Designing a minibinder against a Bacillales luciferase domain-containing protein

A tryptophan, the largest of the side chains, sits on a strand at this target's binding site, with histidines and acidic residues on the strands and tyrosines in the loops. The target is a luciferase domain-containing protein from Bacillales, and the binder is a helical protein of 80 residues. All structures and binding effects here come from computation, and none has been measured.

Target sequence: MTGSGGTALTEELLTWDGVTKHPHRYGGIEFQLNGKEIGHLHGNRLFDLLSPKSERDRWIEEGKARPHHMYPDSNWVSVYLNSEQDVTHAVEIARYKFERMQE

Starting binder: SSFSGASLKELEAILNQLQKLFKKNPNDPEAVKKIVEKLEEVREAVQSKLENDDDDELEPLEMLMTDAIEFYQYIRKKTQ

The predicted pose of the binder on its target:
């Protein structure tokens, strides 16, 4: 799945009710619900998402995400989209946040 | 020249000013060095606010942190 990870993620997230895509600053795609960011892509291979600390720590412990690619001590996580399993992890993480954002 | 005590809105304004300065001076190494130094001060101030557990500002502070991080990455990309 080389070079198609971000496309697959985008196709899935846009099926979610109310989710829209927007240009992300300095390039990439940002996904929003009701004007609030779910997460964003840098190119087609890197997905970043802001979570509460407990969720961030969980995803990292489960091996589904890594600390943020530049500032690992933040509440952001990064998912490198190199395989179909990576996309599945990114979708799961995004879905968890999306459902919390609707509460 | 610390931004200690600056509000969230003041830190956002400073970041916007740094972005404008970089756009005008992307090839001036001394200007870029000063922009990066000020950017680090913004990140430190945001981190300090996050550590003070201000729940009302948590999300916008984390977003501002990411704005600063992505700007730094953009600076590095444009000045290599």
């Amino acid at each position: 799945m080389t070079g198609s990870g971000g496309t697959a993620l985008t196709e899935e997230l846009l099926t979610w009710d109310g989710v829209t895509k927007h240009p992300h600053r300095y390039g990439g795609i940002e996904f929003q619900l009701n004007g609030k960011e779910i997460g964003h892509l840098h190119g087609n291979r890197l997905f970043d998402l802001l979570s509460p600390k407990s969720e961030r720590d969980r995803w990292i412990e489960e091996g589904k995400a890594r600390p943020h690619h530049m500032y690992p001590d933040s509440n952001w996580v990064s998912v490198y989209l190199n395989s179909e399993q990576d996309v599945t992890h990114a979708v799961e993480i995004a879905r968890y946040k999306f459902e919390r954002m609707q509460e | 020249s610390s931004f200690s005590g600056a509000s969230l809105k003041e830190l956002e304004a400073i970041l916007n000013q740094l972005q404008k300065l970089f756009k005008k001076n992307p090839n001036d190494p001394e200007a870029v060095k000063k922009i990066v130094e000020k950017l680090e001060e913004v990140r430190e101030a945001v981190q300090s606010k996050l550590e003070n557990d201000d729940d009302d500002e948590l999300e916008p502070l984390e977003m501002l942190m990411t704005d600063a991080i992505e700007f730094y990455q953009y600076i590095r990309k444009k000045t290599q």

The binder meets the target mainly through its third helix. Each mutant is made from the best design so far and compared with it.

1. What does Gln19Asp do in the binder's first helix? Prediction: The mutant is a better predicted binder and is carried forward. Asp19 keeps the hydrogen bond to target Tyr26 and also packs against it, while binder Met63 loses contact with target Trp76. An acid may suit a position near target Arg25, though no salt bridge appears here.

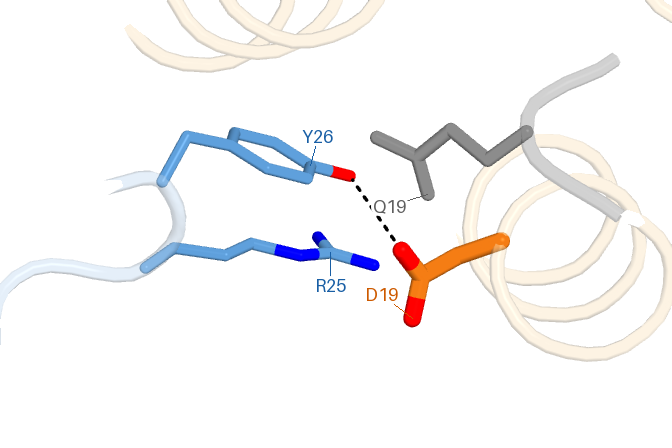
Gln19Asp beside target Arg25 and Tyr26, with the old side chain gray, the new one orange and target residues blue. Dashes in these pictures mark polar contacts in a single prediction; the text goes by what most predictions agree on, which may be fewer bonds.

2. How does Asp67Ala, in the third helix, affect binding? Prediction: Binding is predicted to be far weaker, and the mutant cannot be placed reliably on the target. Alanine cannot make Asp67's salt bridge with target Arg25, which may be an important anchor in this particular design.

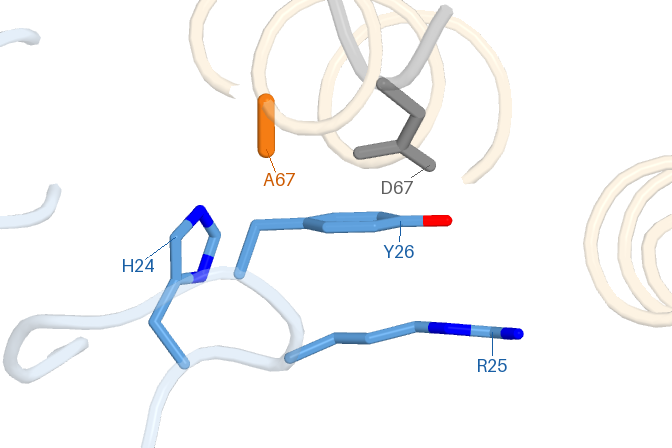
Asp67Ala with target His24, Arg25 and Tyr26.

3. What if Glu62Arg, Asp67Glu and Phe71Leu enter the third helix together? Prediction: The mutant comes out far behind, with no dependable binding position. The original residues respectively hydrogen-bond to the backbone of target Asn75 and Trp76, pair with target Arg25, and pack against target Tyr26. This mutant alone cannot apportion the loss.

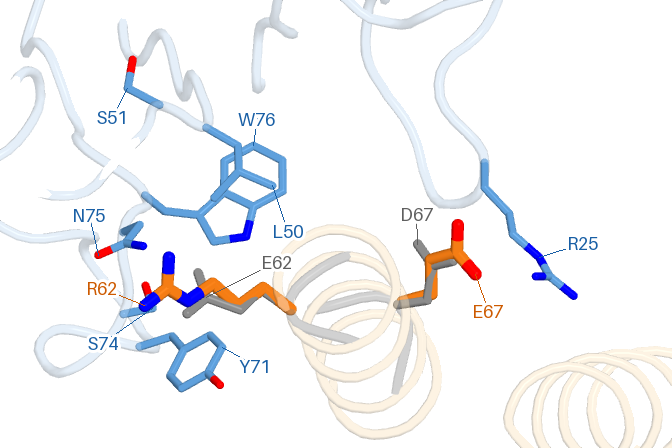
Glu62Arg and Asp67Glu overlaid on the earlier pose, near target Arg25, Asn75 and Trp76.

4. And Glu62Arg alone? Prediction: It is strongly deleterious to predicted binding, enough to lose a credible complex without the other substitutions. Glu62 fits against target Leu50, Ser74 and Asn75, and arginine is probably too long or has the wrong hydrogen-bonding groups for that space.

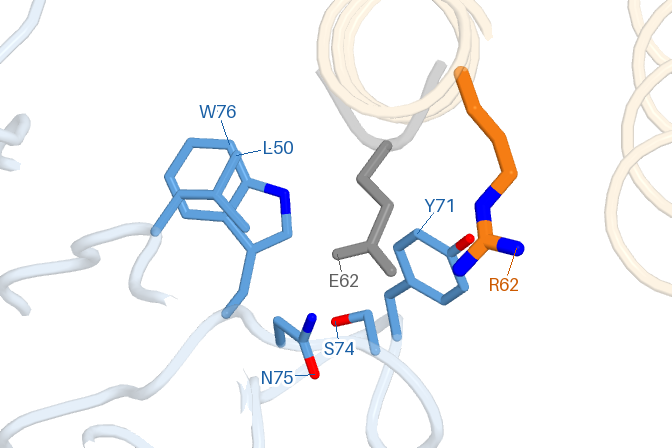
Glu62Arg overlaid on the earlier pose, near target Leu50, Asn75 and Trp76.

5. What follows from Glu70Gln in the third helix? Prediction: The mutant is a much poorer predicted binder, and its placement is uncertain. Glu70 hydrogen-bonds to target His24 and His42 and packs against Tyr26. Glutamine would relieve a like-charge encounter with target Asp48, so the loss suggests that the histidines' preference for a carboxylate matters more.

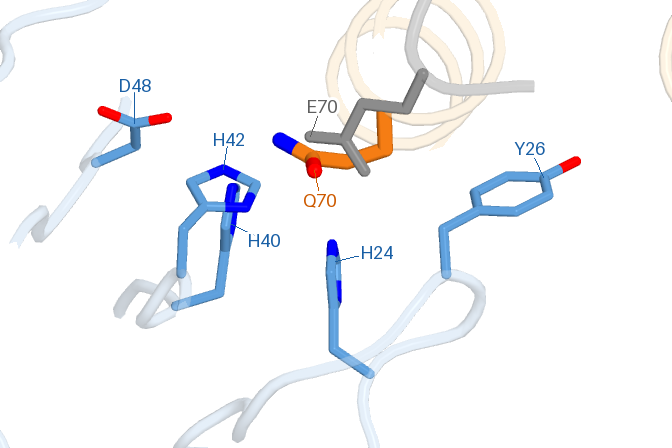
Glu70Gln among target His24, Tyr26, His42 and Asp48.

6. How do Val32Leu and Leu50Ile in the second helix fare with Glu62Gln? Prediction: The mutant is predicted to bind much more tightly, and all three are carried forward. Binder position 32 has no lasting target contact, and position 50 only grazes target Tyr71. Gln62 keeps the backbone hydrogen bonds and trades packing on target Leu50 and Asn75 for Tyr71. It is the likeliest contributor, but is not isolated here.

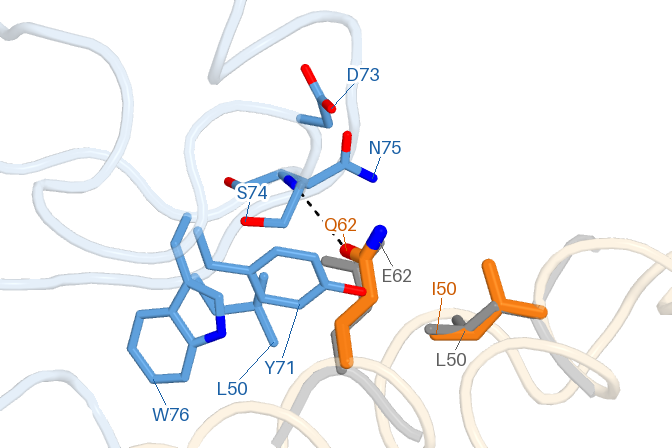
Glu62Gln and Leu50Ile with target Leu50, Tyr71, Asn75 and Trp76.

7. What does Met63Lys do in the third helix? Prediction: The substitution is predicted to be neutral and is not kept. Methionine packs against target Glu37 and Leu50, whereas lysine forms a salt bridge with Glu37 and rests on Trp76. Binder Asp67 also regains its bridge to target Arg25. The cost of taking charges out of water may offset these pairings.

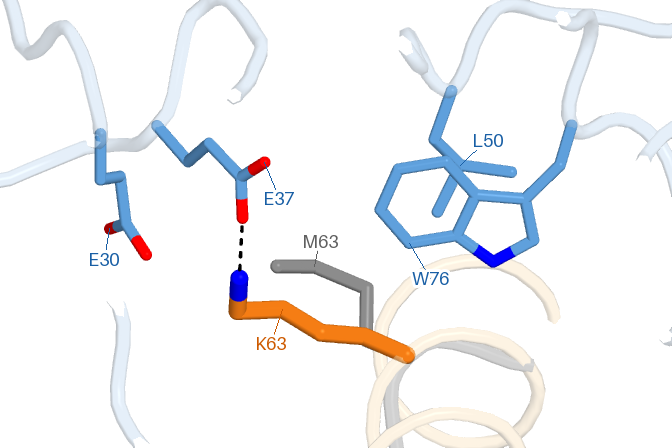
Met63Lys near target Glu37, Leu50 and Trp76.

8. What is the effect of Gln62His? Prediction: The mutant falls far behind in the prediction, with no trustworthy placement. Gln62 lies against target Tyr71 and Ser74 while bonding to the Asn75 backbone. Histidine is also polar, but its rigid ring probably cannot match that geometry.

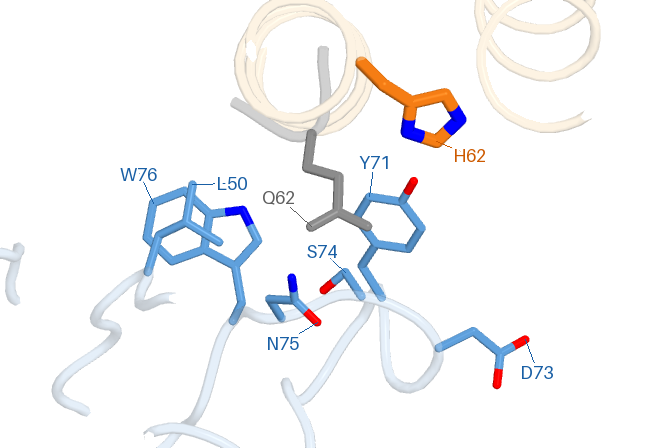
Gln62His overlaid on the earlier pose, near target Tyr71, Ser74 and Asn75.

9. What about Leu15Val in the first helix, with Phe71Glu and Tyr74Arg in the third? Prediction: Predicted binding is far weaker, and no reliable complex emerges. Leu15 only brushes target Arg25, but both aromatic residues pack against target Tyr26. Replacing those rings with charges plausibly strips away its cover, though the individual effects are unknown.

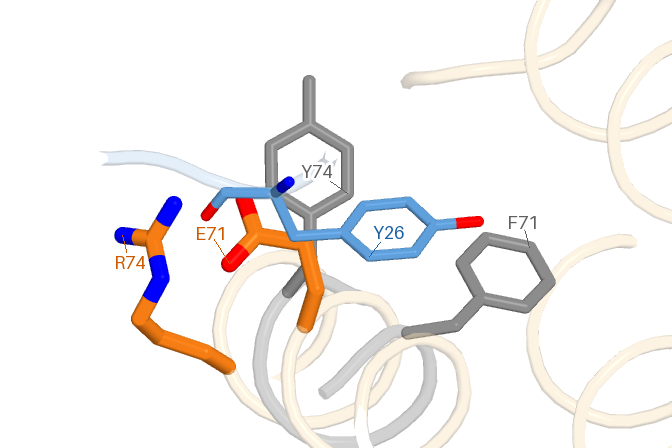
Phe71Glu and Tyr74Arg overlaid on the earlier pose, beside target Tyr26.

10. How does the binder respond to Asn16Gly, Glu59Asn and Gln62Asn? Prediction: The combination is predicted to be strongly deleterious, leaving the binding position unresolved. Asn16, in the first helix, hydrogen-bonds to target Arg25, and Glu59, in the third, packs against target Leu50. Glycine may loosen the helix, and the shorter Asn62 may not reach the target backbone, but neither explanation is tested alone.

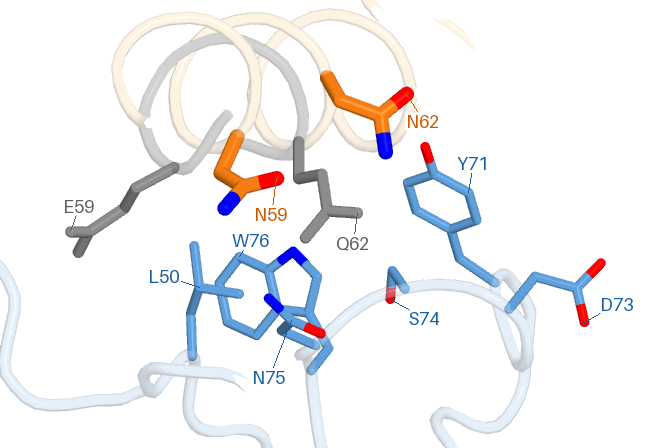
Gln62Asn and Glu59Asn overlaid on the earlier pose, near target Leu50, Asn75 and Trp76.

11. What happens with Tyr74Phe in the third helix? Prediction: Predicted binding is essentially unchanged, and tyrosine stays. Either ring packs against target Tyr26, so the hydroxyl appears dispensable.

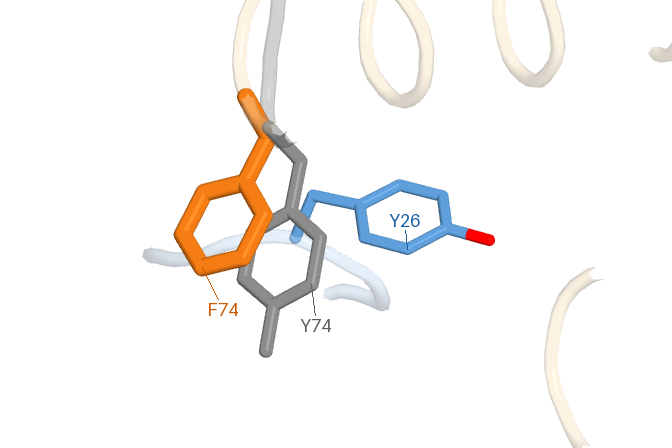
Tyr74Phe beside target Tyr26.

12. What does Asp67Ala do in the present design? Prediction: The mutant comes out about level and is not kept. Asp67 now only skims target Arg25 and Tyr26. Ala67 packs against Arg25, which loses its hydrogen bond to binder Asn16 but gains a salt bridge with binder Glu70. The contrast with mutant 2 suggests that a residue's value depends on the surrounding interface.

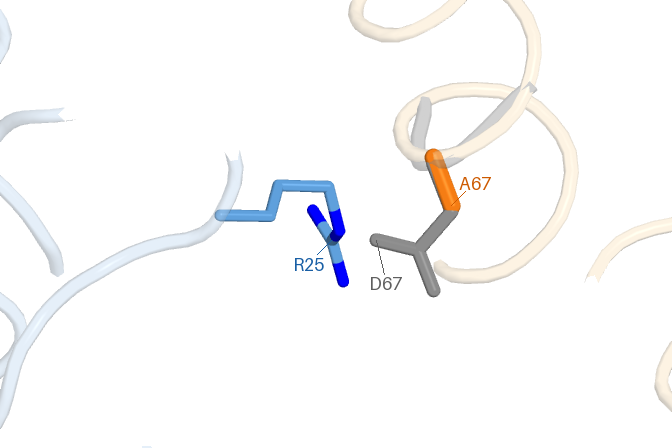
Asp67Ala beside target Arg25.

13. What if Gln62Glu restores the starting residue? Prediction: This is a much poorer predicted binder. Glutamate packs against target Leu50 and hydrogen-bonds to Tyr71, but loses the bond to the Asn75 backbone. The reversal isolates glutamine's value, which may lie in an uncharged amide that can both donate and accept hydrogen bonds in a partly buried spot.

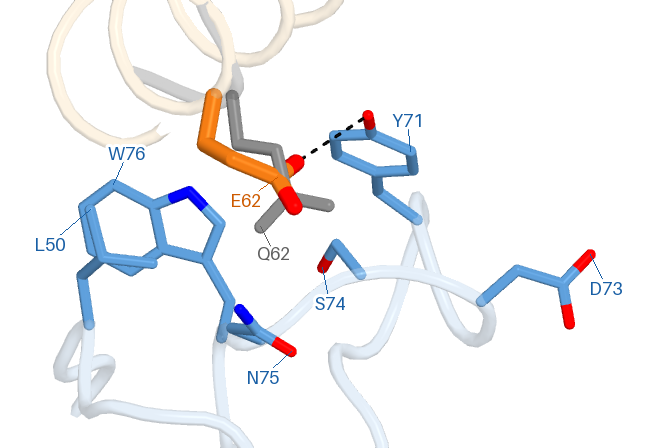
Gln62Glu with target Leu50, Tyr71, Asn75 and Trp76.

14. How does Phe71Gly fare? Prediction: The mutant is predicted to bind more weakly. Glycine scarcely reaches target Tyr26, which also loses its hydrogen bond to binder Asp19 and its packing with binder Glu70. Glu70 lets go of target His24 too. New contacts from binder Phe22 and others do not compensate, suggesting that the ring helps organize this patch.

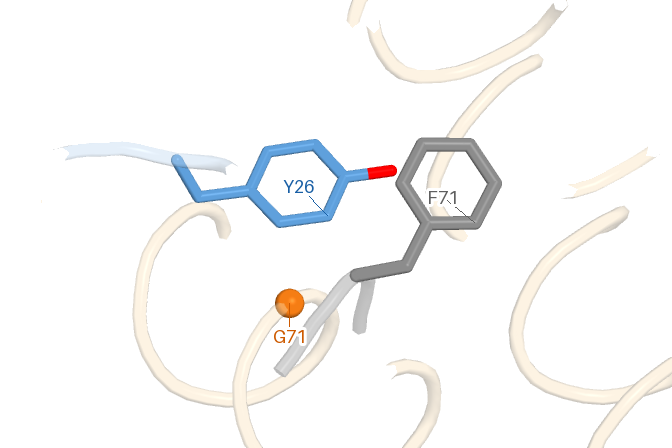
Phe71Gly beside target Tyr26.

15. What comes of Thr66Leu in the third helix? Prediction: The substitution is predicted to be beneficial and is carried forward. Threonine hydrogen-bonds to and packs against target Trp76. Leucine gives up the bond but touches target His68, Tyr71 and Trp76, so filling this aromatic pocket appears to be worth more.

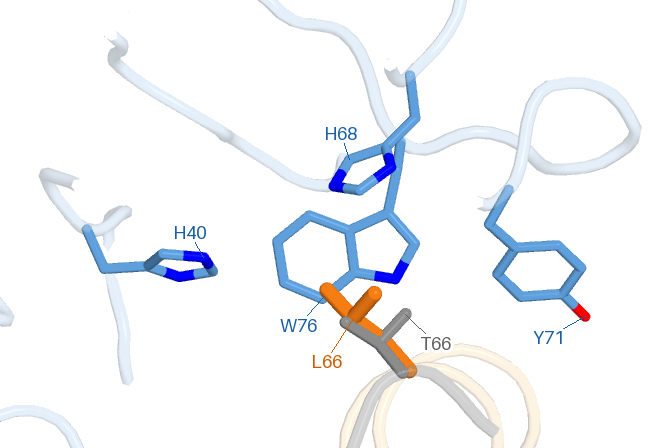
Thr66Leu among target His68, Tyr71 and Trp76.

16. What do Leu58Phe, Asp67Val and Phe71Ala do together in the third helix? Prediction: The mutant comes out behind. Phe58 and Val67 make fuller contact with target Asn75 and Arg25 respectively, and Ala71 still touches target Tyr26. Arg25 pairs with binder Glu70 in place of Asp19 and loses its bond to binder Asn16. Losing the ring at position 71 may contribute, as in mutant 14, but is not isolated.

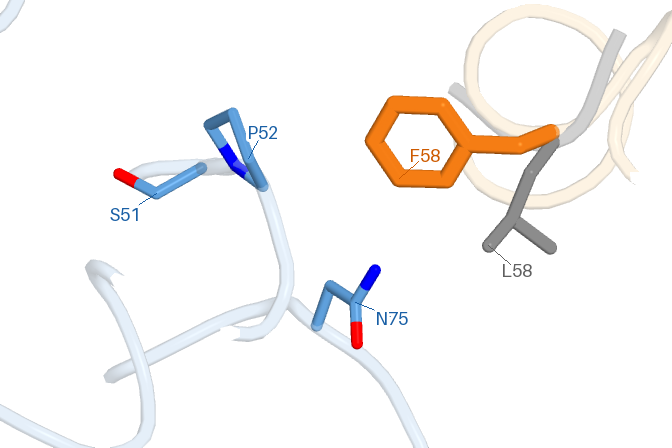
Leu58Phe near target Ser51, Pro52 and Asn75.

17. What about Gln47Ala in the second helix, with Leu66Gly and Phe71Tyr? Prediction: The mutant is predicted to bind far more weakly. Ala47 loses a marginal contact with target Tyr71, and the new binder Tyr71 still packs against target Tyr26. Gly66 leaves the aromatic pocket nearly empty, while binder Gln62 loses packing and Asp19 loses a hydrogen bond. The empty pocket is the likeliest cause, though the substitutions are not separated.

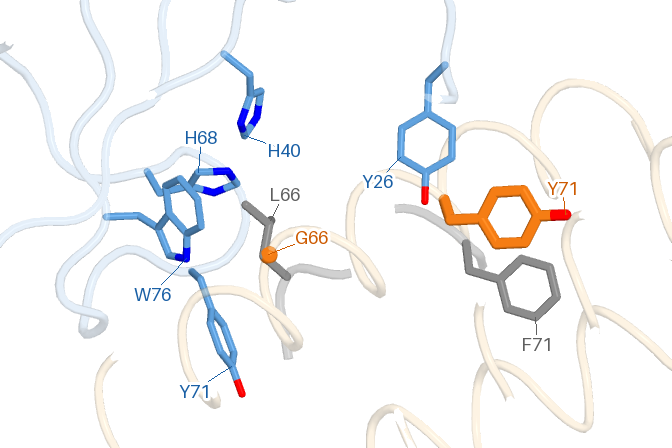
Leu66Gly and Phe71Tyr with target Tyr26, His68, Tyr71 and Trp76.

18. What does Leu39Ile do in the second helix? Prediction: It makes no real difference to predicted binding and is not kept. Neither side chain is in sustained contact with the target, and the two are chemically much alike.

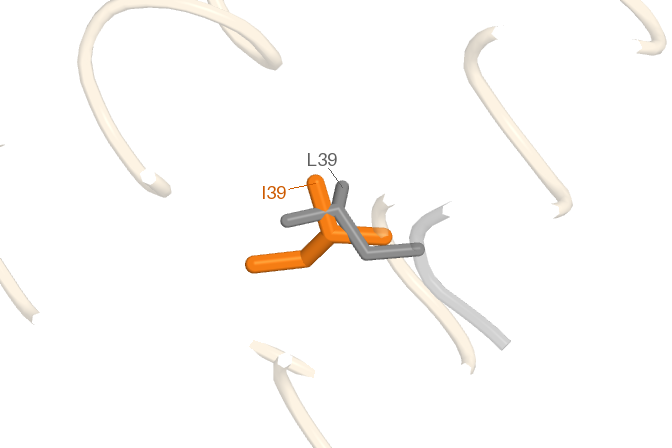
Leu39Ile, with no target residue close enough to draw.

The best design overall is mutant 15, which carries Gln19Asp, Val32Leu, Leu50Ile, Glu62Gln and Thr66Leu. It is a far better predicted binder than the start, and its interface is modelled with confidence.

Final binder: SSFSGASLKELEAILNQLDKLFKKNPNDPEALKKIVEKLEEVREAVQSKIENDDDDELEPLQMLMLDAIEFYQYIRKKTQ

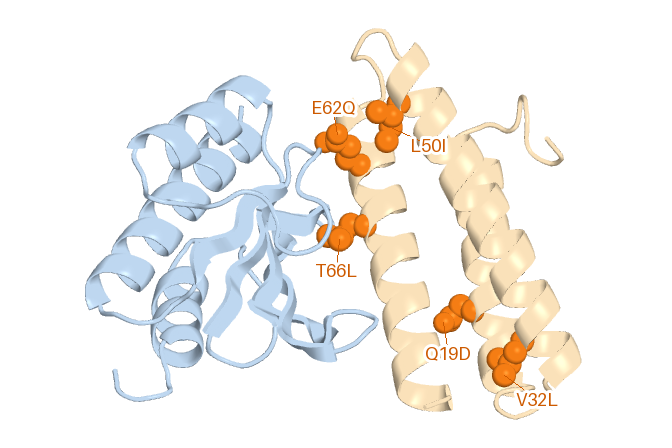
The final complex, with the target pale blue, the binder pale orange and the substituted side chains as orange spheres.

The predictions favor an interface carried by binder positions 62, 66 and 70. They favor glutamine at 62 to bond with the target backbone at Asn75 and Trp76, a hydrophobic leucine at 66 to fill the pocket of target His68, Tyr71 and Trp76, and glutamate at 70 for target His24 and His42. Around target Arg25 and Tyr26, they favor aspartate at binder position 19 and an aromatic ring at 71, with either tyrosine or phenylalanine at 74. Position 63 accepts lysine, and 67 accepts alanine only in the later design tested.

The predictions argue against arginine, histidine or glutamate at binder position 62, glutamine at 70 and glycine at 71. On the weaker evidence of combined substitutions, they also discourage emptying the pocket at 66 or replacing the rings beside target Tyr26 with charged side chains.